The target is a DUF2500 domain-containing protein from Bacillota, and the sequence used here may represent a single domain of it.

Target sequence: MKRYTINRHEITNCNAKLIEKKCSDYYPMPGNVFEPQKVYELVFLKEDKSTVSLEVSAFEYNVVEVGWEGKLIYQGYELISFGNWIQQSKKGV

Its binding site combines helix, strand and loop. A helical stretch carrying Ala58, Phe59, Glu60 and Val63 follows the loop residues Val56 and Ser57. Strands supply Ile73, Gln75 and the run from Glu78 to Ser81, and another loop adds Ile11. The binder is a 78-residue miniprotein that meets this surface mainly through its first and second helices.

Starting design: HPSKKDLLELMRMNLAPTITFAVLGKISFDEAEEDMLYIAKRGKKRKGVSNSDAQRVADEAFKVFEVLREIYEPLANQ

Predicted complex (target, then binder):
């Protein structure tokens, strides 16, 4: 029986550092809509030195900063969790 | 590897901060609603979680959201 409701990738759990934030415009409907859909991505450097780019919500994009480190849980291109969204930044001390 | 229970709890934890920021006036309730819909859709695709369980978690969060929206959104517009 085929299952179309789930992401087929394995869930990955690792420690990672946020190294880049990307926001781009996508125009799904020509002609009738001026506003594009925003696509928000976070790029993480994992402990094994590989990188992963994950699609996130606008909120998730806006509450994190480059340089933050934490436990990353993701599936394919989708974020599940990145530490505690509050106060995960390295303090400026 | 997260269990079904853990995945549903992570989904609750992803939805809650958005509601809090809207109540605090840091984002609009319209922005918060869009974000919650995105997070709910993402949660329903997770391996090891049934669509009905994920929908139930989303419905619970939206019930709380709508109550708080009715209370606080008018105050934010004053």

All structures and binding effects described here are inferred by computation, and none has been measured.

The first design makes the change Lys45→Arg in the binder's second helix, where the lysine forms a salt bridge with target Glu78 and a backbone hydrogen bond with target Asn7. Predicted affinity increases over the start, and this design becomes the current lead. Arginine keeps both interactions while reaching the target's Tyr4 and the backbone of its Thr5, and binder Arg46 now also pairs with Glu78. The broad guanidinium group probably helps by engaging more partners than lysine's amine can.

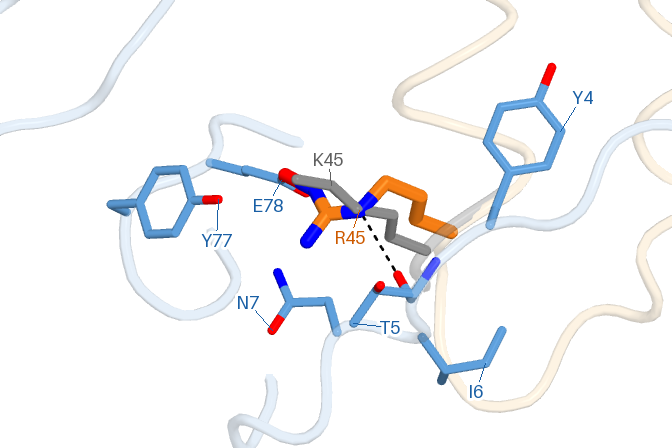
Lys45→Arg, with the old side chain in gray, the new one in orange, and target residues including Tyr4, Thr5, Asn7 and Glu78 in blue. Here and below, any dashes link polar atoms that lie close in one sampled model; only those that persist from model to model count as bonds in the text.

Asp35→Glu lengthens an acidic side chain in the same helix. The aspartate hydrogen-bonds to target Ser57 and to the backbone of target Ala58 and Phe59. The calculation strongly disfavors the change. Glutamate retains the bond to Ser57 but loses those to the backbone, and its charge lies near target Glu60. Exposed amides at the start of a helix suit a well-placed carboxylate, and the extra methylene appears to spoil that placement.

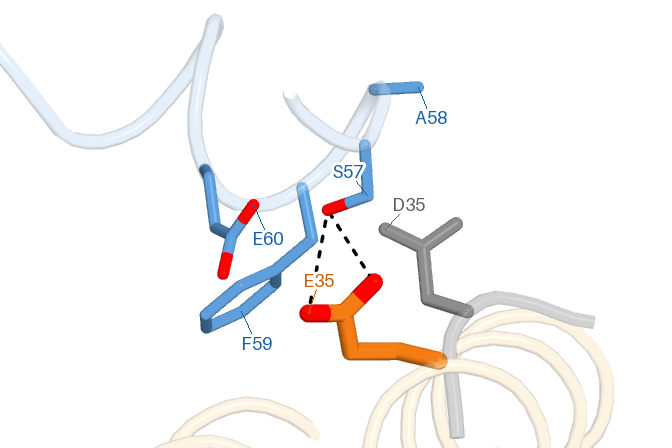
Asp35→Glu beside target Ser57, Ala58, Phe59 and Glu60.

Binder Ile39, a turn farther along, only grazes target Ser57 and Glu60. With Ile39→Arg, the design scores far below the current lead. No reliable bound arrangement emerges, so contacts cannot explain the result, although a long, charged side chain might crowd the neighboring polar interactions.

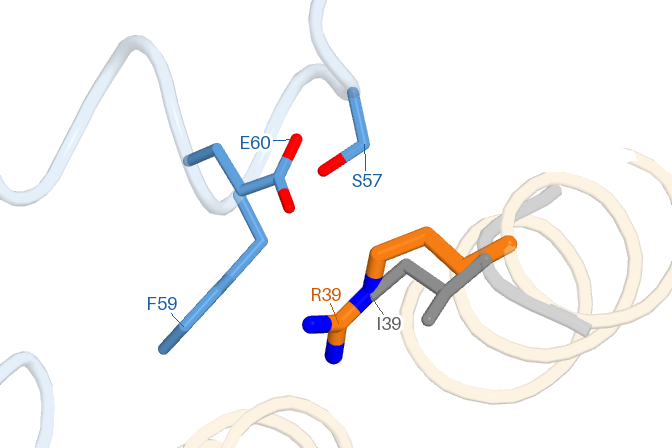
Ile39→Arg with target Ser57, Phe59 and Glu60.

Lys44→Met removes the charge from a second-helix residue that rests against target Tyr4. The result is a much poorer predicted binder, whose position on the target is uncertain. Because methionine roughly preserves lysine's length, the missing charge may matter, but the original contact does not show why.

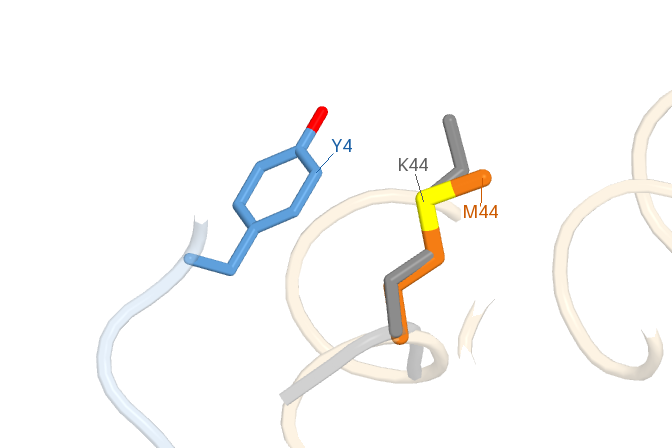
Lys44→Met near target Tyr4, with the variant superimposed on the earlier design's pose.

In the loop after the second helix, Lys47→Phe replaces a residue that lightly brushes target Ile6, Asn7, Arg8 and Gln75. The change is predicted to destabilize the complex severely, and the binder cannot be placed with confidence. A rigid aromatic ring may be ill suited to this largely polar edge.

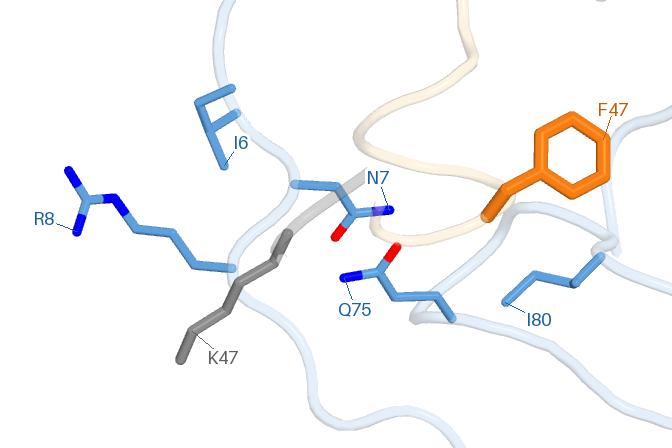
Lys47→Phe overlaid on the earlier pose, among target Ile6, Asn7, Arg8, Gln75 and Ile80.

Phe21→Arg alters the binder's first helix, where the phenylalanine lies against target Phe59 and Val63. Predicted affinity decreases sharply, with no dependable model of the complex. The likely cause is the exchange of a ring that covers a hydrophobic patch for a charge that is costly to bury there.

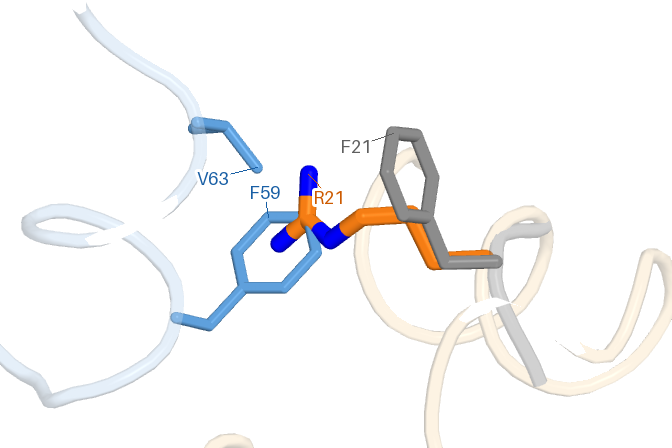
Phe21→Arg superimposed on the earlier pose, with target Phe59 and Val63.

Binder Arg42 forms a salt bridge with target Glu60, leans on target Glu78 and hydrogen-bonds to the backbone of target Leu79. Arg42→His is heavily disfavored by the calculation, which leaves the binding geometry unresolved. Histidine is shorter and mostly neutral, so it presumably cannot link the target's helix and strand as arginine does.

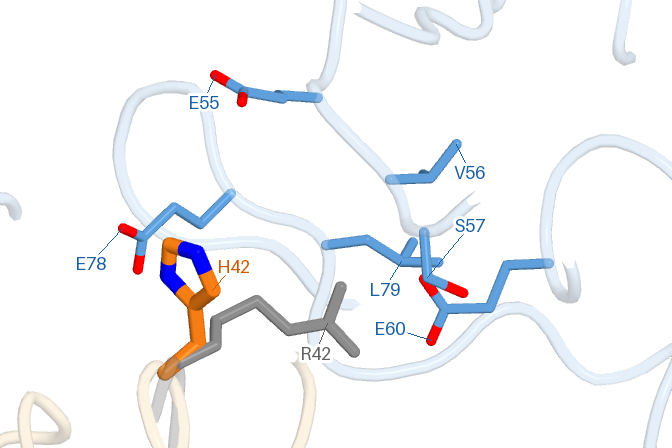
Arg42→His placed on the earlier pose, with target residues including Glu60, Glu78 and Leu79.

Thr18→Val exchanges a hydroxyl for a methyl group at a first-helix position in marginal contact with target Phe59. This design is a better predicted binder and becomes the current lead, carrying Arg45 with it. Valine now packs against the ring. Since the two side chains have nearly the same shape, the gain plausibly comes from offering Phe59 a fully nonpolar surface.

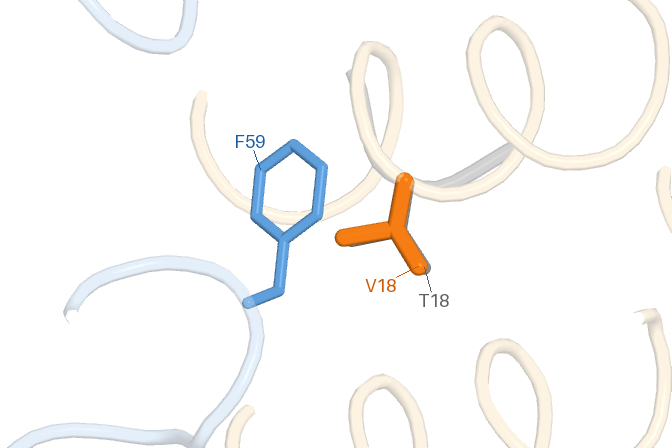
Thr18→Val next to target Phe59.

Near the binder's amino terminus, Pro2→Trp enlarges a loop residue that touches target Ile11. The design scores below the current lead. Tryptophan reaches target Ile73 as well as Ile11, but binder Leu7 parts from target Ile80, binder Leu10 from target Ser81, and binder Arg46 loses a hydrogen bond to target Gln75. The bulky ring seems to win its local contact at the expense of the surrounding fit.

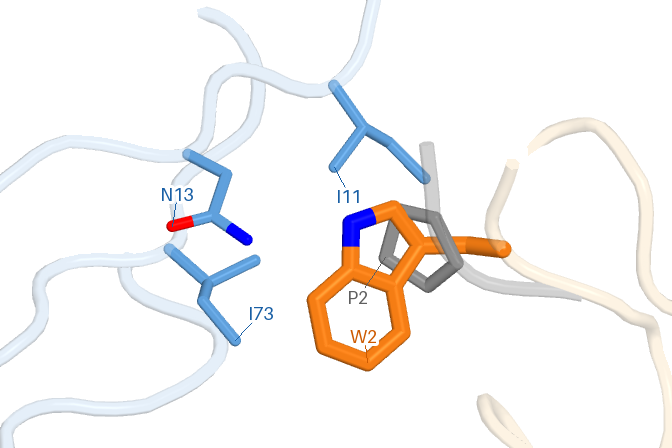
Pro2→Trp with target Ile11, Asn13 and Ile73.

The next design applies Asp35→Glu with Val18 present, replacing the aspartate that bonds to target Ser57 and the adjoining backbone. Predicted affinity decreases relative to the current lead. Glutamate again gives up the backbone bonds and approaches target Glu60, while target Phe59 gains contact with binder Ile27 and loses it with binder Pro17. The recurrence supports the inference that this site is sensitive to side-chain length.

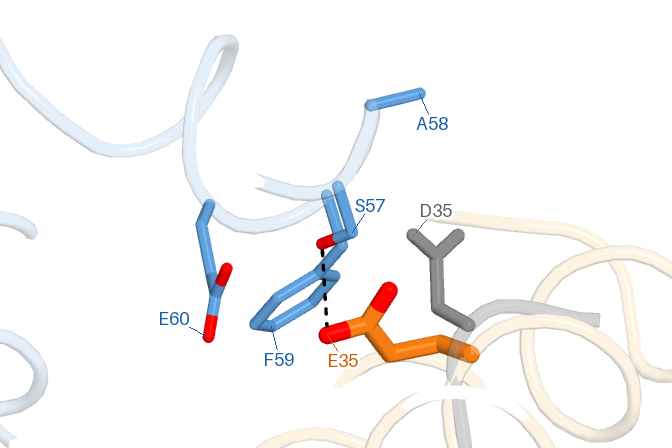
Asp35→Glu in the Val18 background, with target Ser57, Ala58, Phe59 and Glu60.

Arg46→Leu replaces a binder loop residue that hydrogen-bonds to target Gln75, pairs with target Glu78 and lies against target Ile80. The change is predicted to stabilize the complex, and it joins Val18 and Arg45 in the current lead. Leucine keeps only the Ile80 contact. The backbones of binder Arg45 and Lys47 now bond to Gln75, while Arg45 releases target Thr5 and Asn7. A nonpolar partner for Ile80, together with this rearrangement, may outweigh the lost polar interactions, especially as Arg45 still pairs with Glu78.

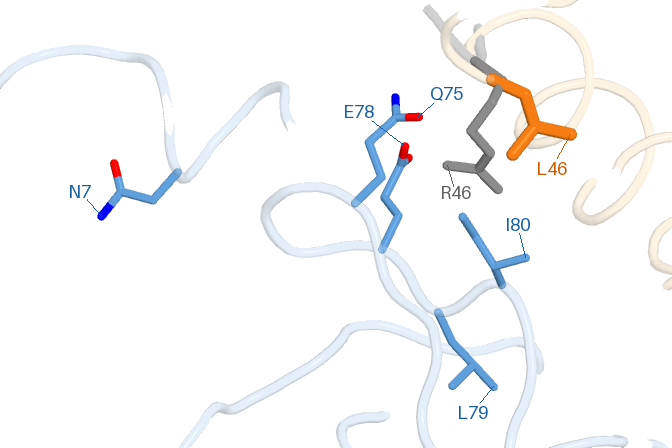
Arg46→Leu among target Asn7, Gln75, Glu78, Leu79 and Ile80.

Binder Tyr38 extends from the second helix to cover target Val56 and Ser57. Tyr38→Asn gives a far poorer predicted binder than the current lead. Asparagine makes no persistent contact with the target, probably because its small amide lacks the reach and flat surface of the ring.

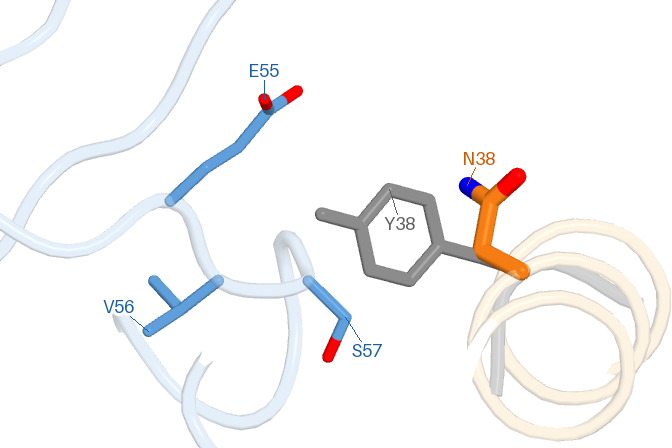
Tyr38→Asn beside target Glu55, Val56 and Ser57.

Pro17→Asn introduces an amide where the binder's first helix meets target Phe59. The calculation disfavors it. Asparagine still touches Phe59 and adds target Ile86, and binder Pro2 reaches target Ile73. Binder Arg45 trades its bond to target Gln75 for contacts with target Thr5 and Asn7. These shifts do not readily explain the decline, though placing a polar group between hydrophobic residues may carry a desolvation cost.

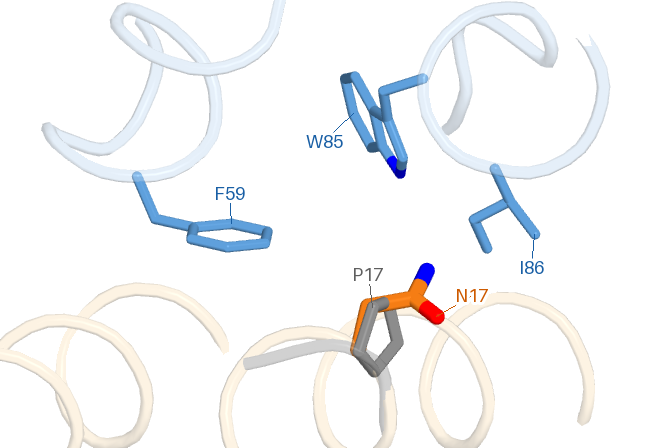
Pro17→Asn with target Phe59, Trp85 and Ile86, the old binder superimposed on the new pose.

Met13→Gln makes a first-helix residue more polar at a point where it just skims target Trp85. Predicted affinity is essentially unchanged, and the current lead keeps methionine. Glutamine has no lasting target contact, while binder Asp35 gains some packing against target Ser57. The methionine's glancing contact apparently contributes little.

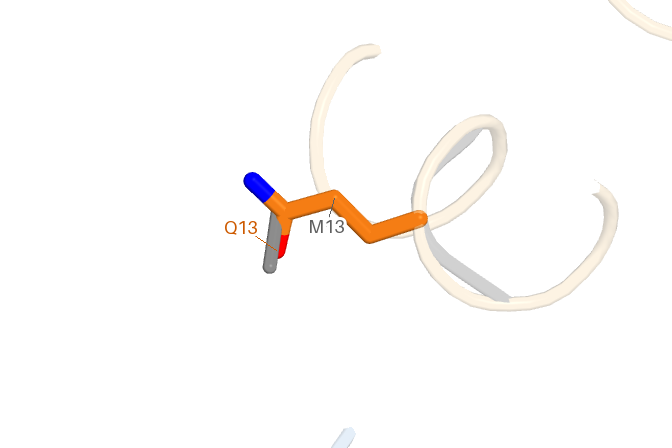
Met13→Gln with the old binder overlaid on the new pose and no target residue near enough to be drawn.

Leu10→Ile moves the branch point of a first-helix side chain that sits against target Ile80 and Ser81. The design scores about level with the current lead and is not carried forward. Isoleucine holds Ile80 but not Ser81, and binder Asp35 loses its hydrogen bond to target Ser57. Keeping Ile80 covered may be the main requirement at this position.

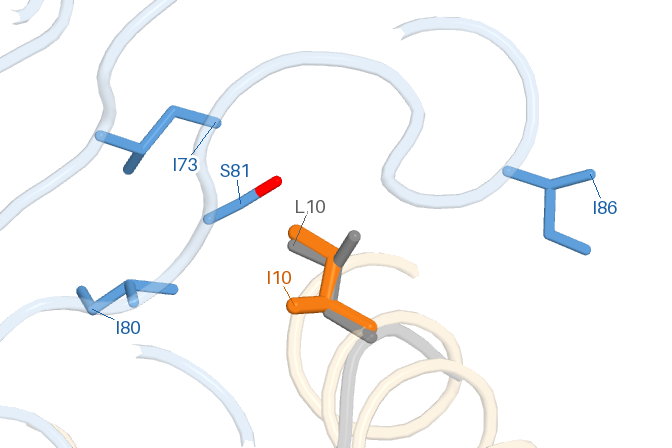
Leu10→Ile with target Ile73, Ile80, Ser81 and Ile86.

Asp35→Met puts a nonpolar side chain in place of the carboxylate that bonds to target Ser57 and the backbone of target Ala58 and Phe59. Predicted affinity decreases greatly, and no trustworthy binding mode is found. Methionine is a poor hydrogen-bond acceptor. Taken with the glutamate designs, this suggests that the site needs both an accepting group and the short reach of aspartate.

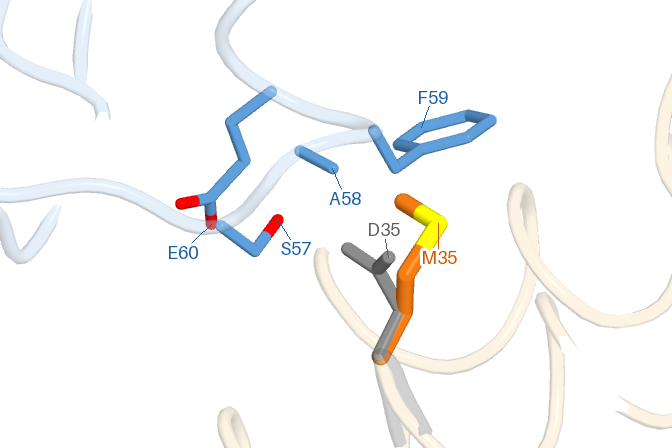
Asp35→Met overlaid on the earlier pose, beside target Ser57, Ala58, Phe59 and Glu60.

The best design of the series is Thr18→Val/Lys45→Arg/Arg46→Leu. It scores far above the start, and its interface is modelled with confidence.

Final design: HPSKKDLLELMRMNLAPVITFAVLGKISFDEAEEDMLYIAKRGKRLKGVSNSDAQRVADEAFKVFEVLREIYEPLANQ

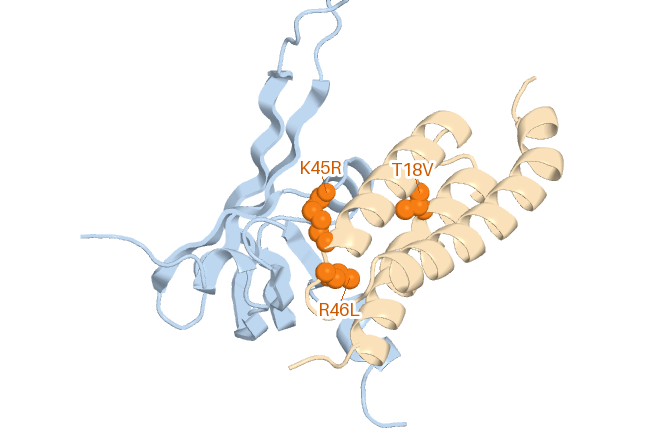
The whole final complex, with the target in pale blue, the binder in pale orange, and the changed side chains Val18, Arg45 and Leu46 as orange spheres.

The predictions favor a binder that covers the target's hydrophobic patches with nonpolar side chains. Binder Pro17, Val18 and Phe21 gather around target Phe59, with Phe21 also reaching target Val63. Binder Leu7, Leu10 and Leu46 surround target Ile80, and isoleucine serves about equally at binder position 10. The ring of binder Tyr38 covers the target's Val56 and Ser57, whereas the peripheral binder position 13 accepts either methionine or glutamine.

The favored polar groups are a short carboxylate at binder position 35 for the start of the target's helix, arginine at 42 for target Glu60 and the Leu79 backbone, and arginine at 45 for target Glu78. Binder Asn14 also bonds to the backbone of target Ile80, though no design tests it. On the binder, the predictions argue against lengthening Asp35 or making it nonpolar, shortening Tyr38 or Arg42, and facing target Phe59 with asparagine at 17 or arginine at 21. They also disfavor bulky aromatics at 2 and 47, arginine at 39 and methionine at 44, so even a position with little target contact cannot be assumed free to vary.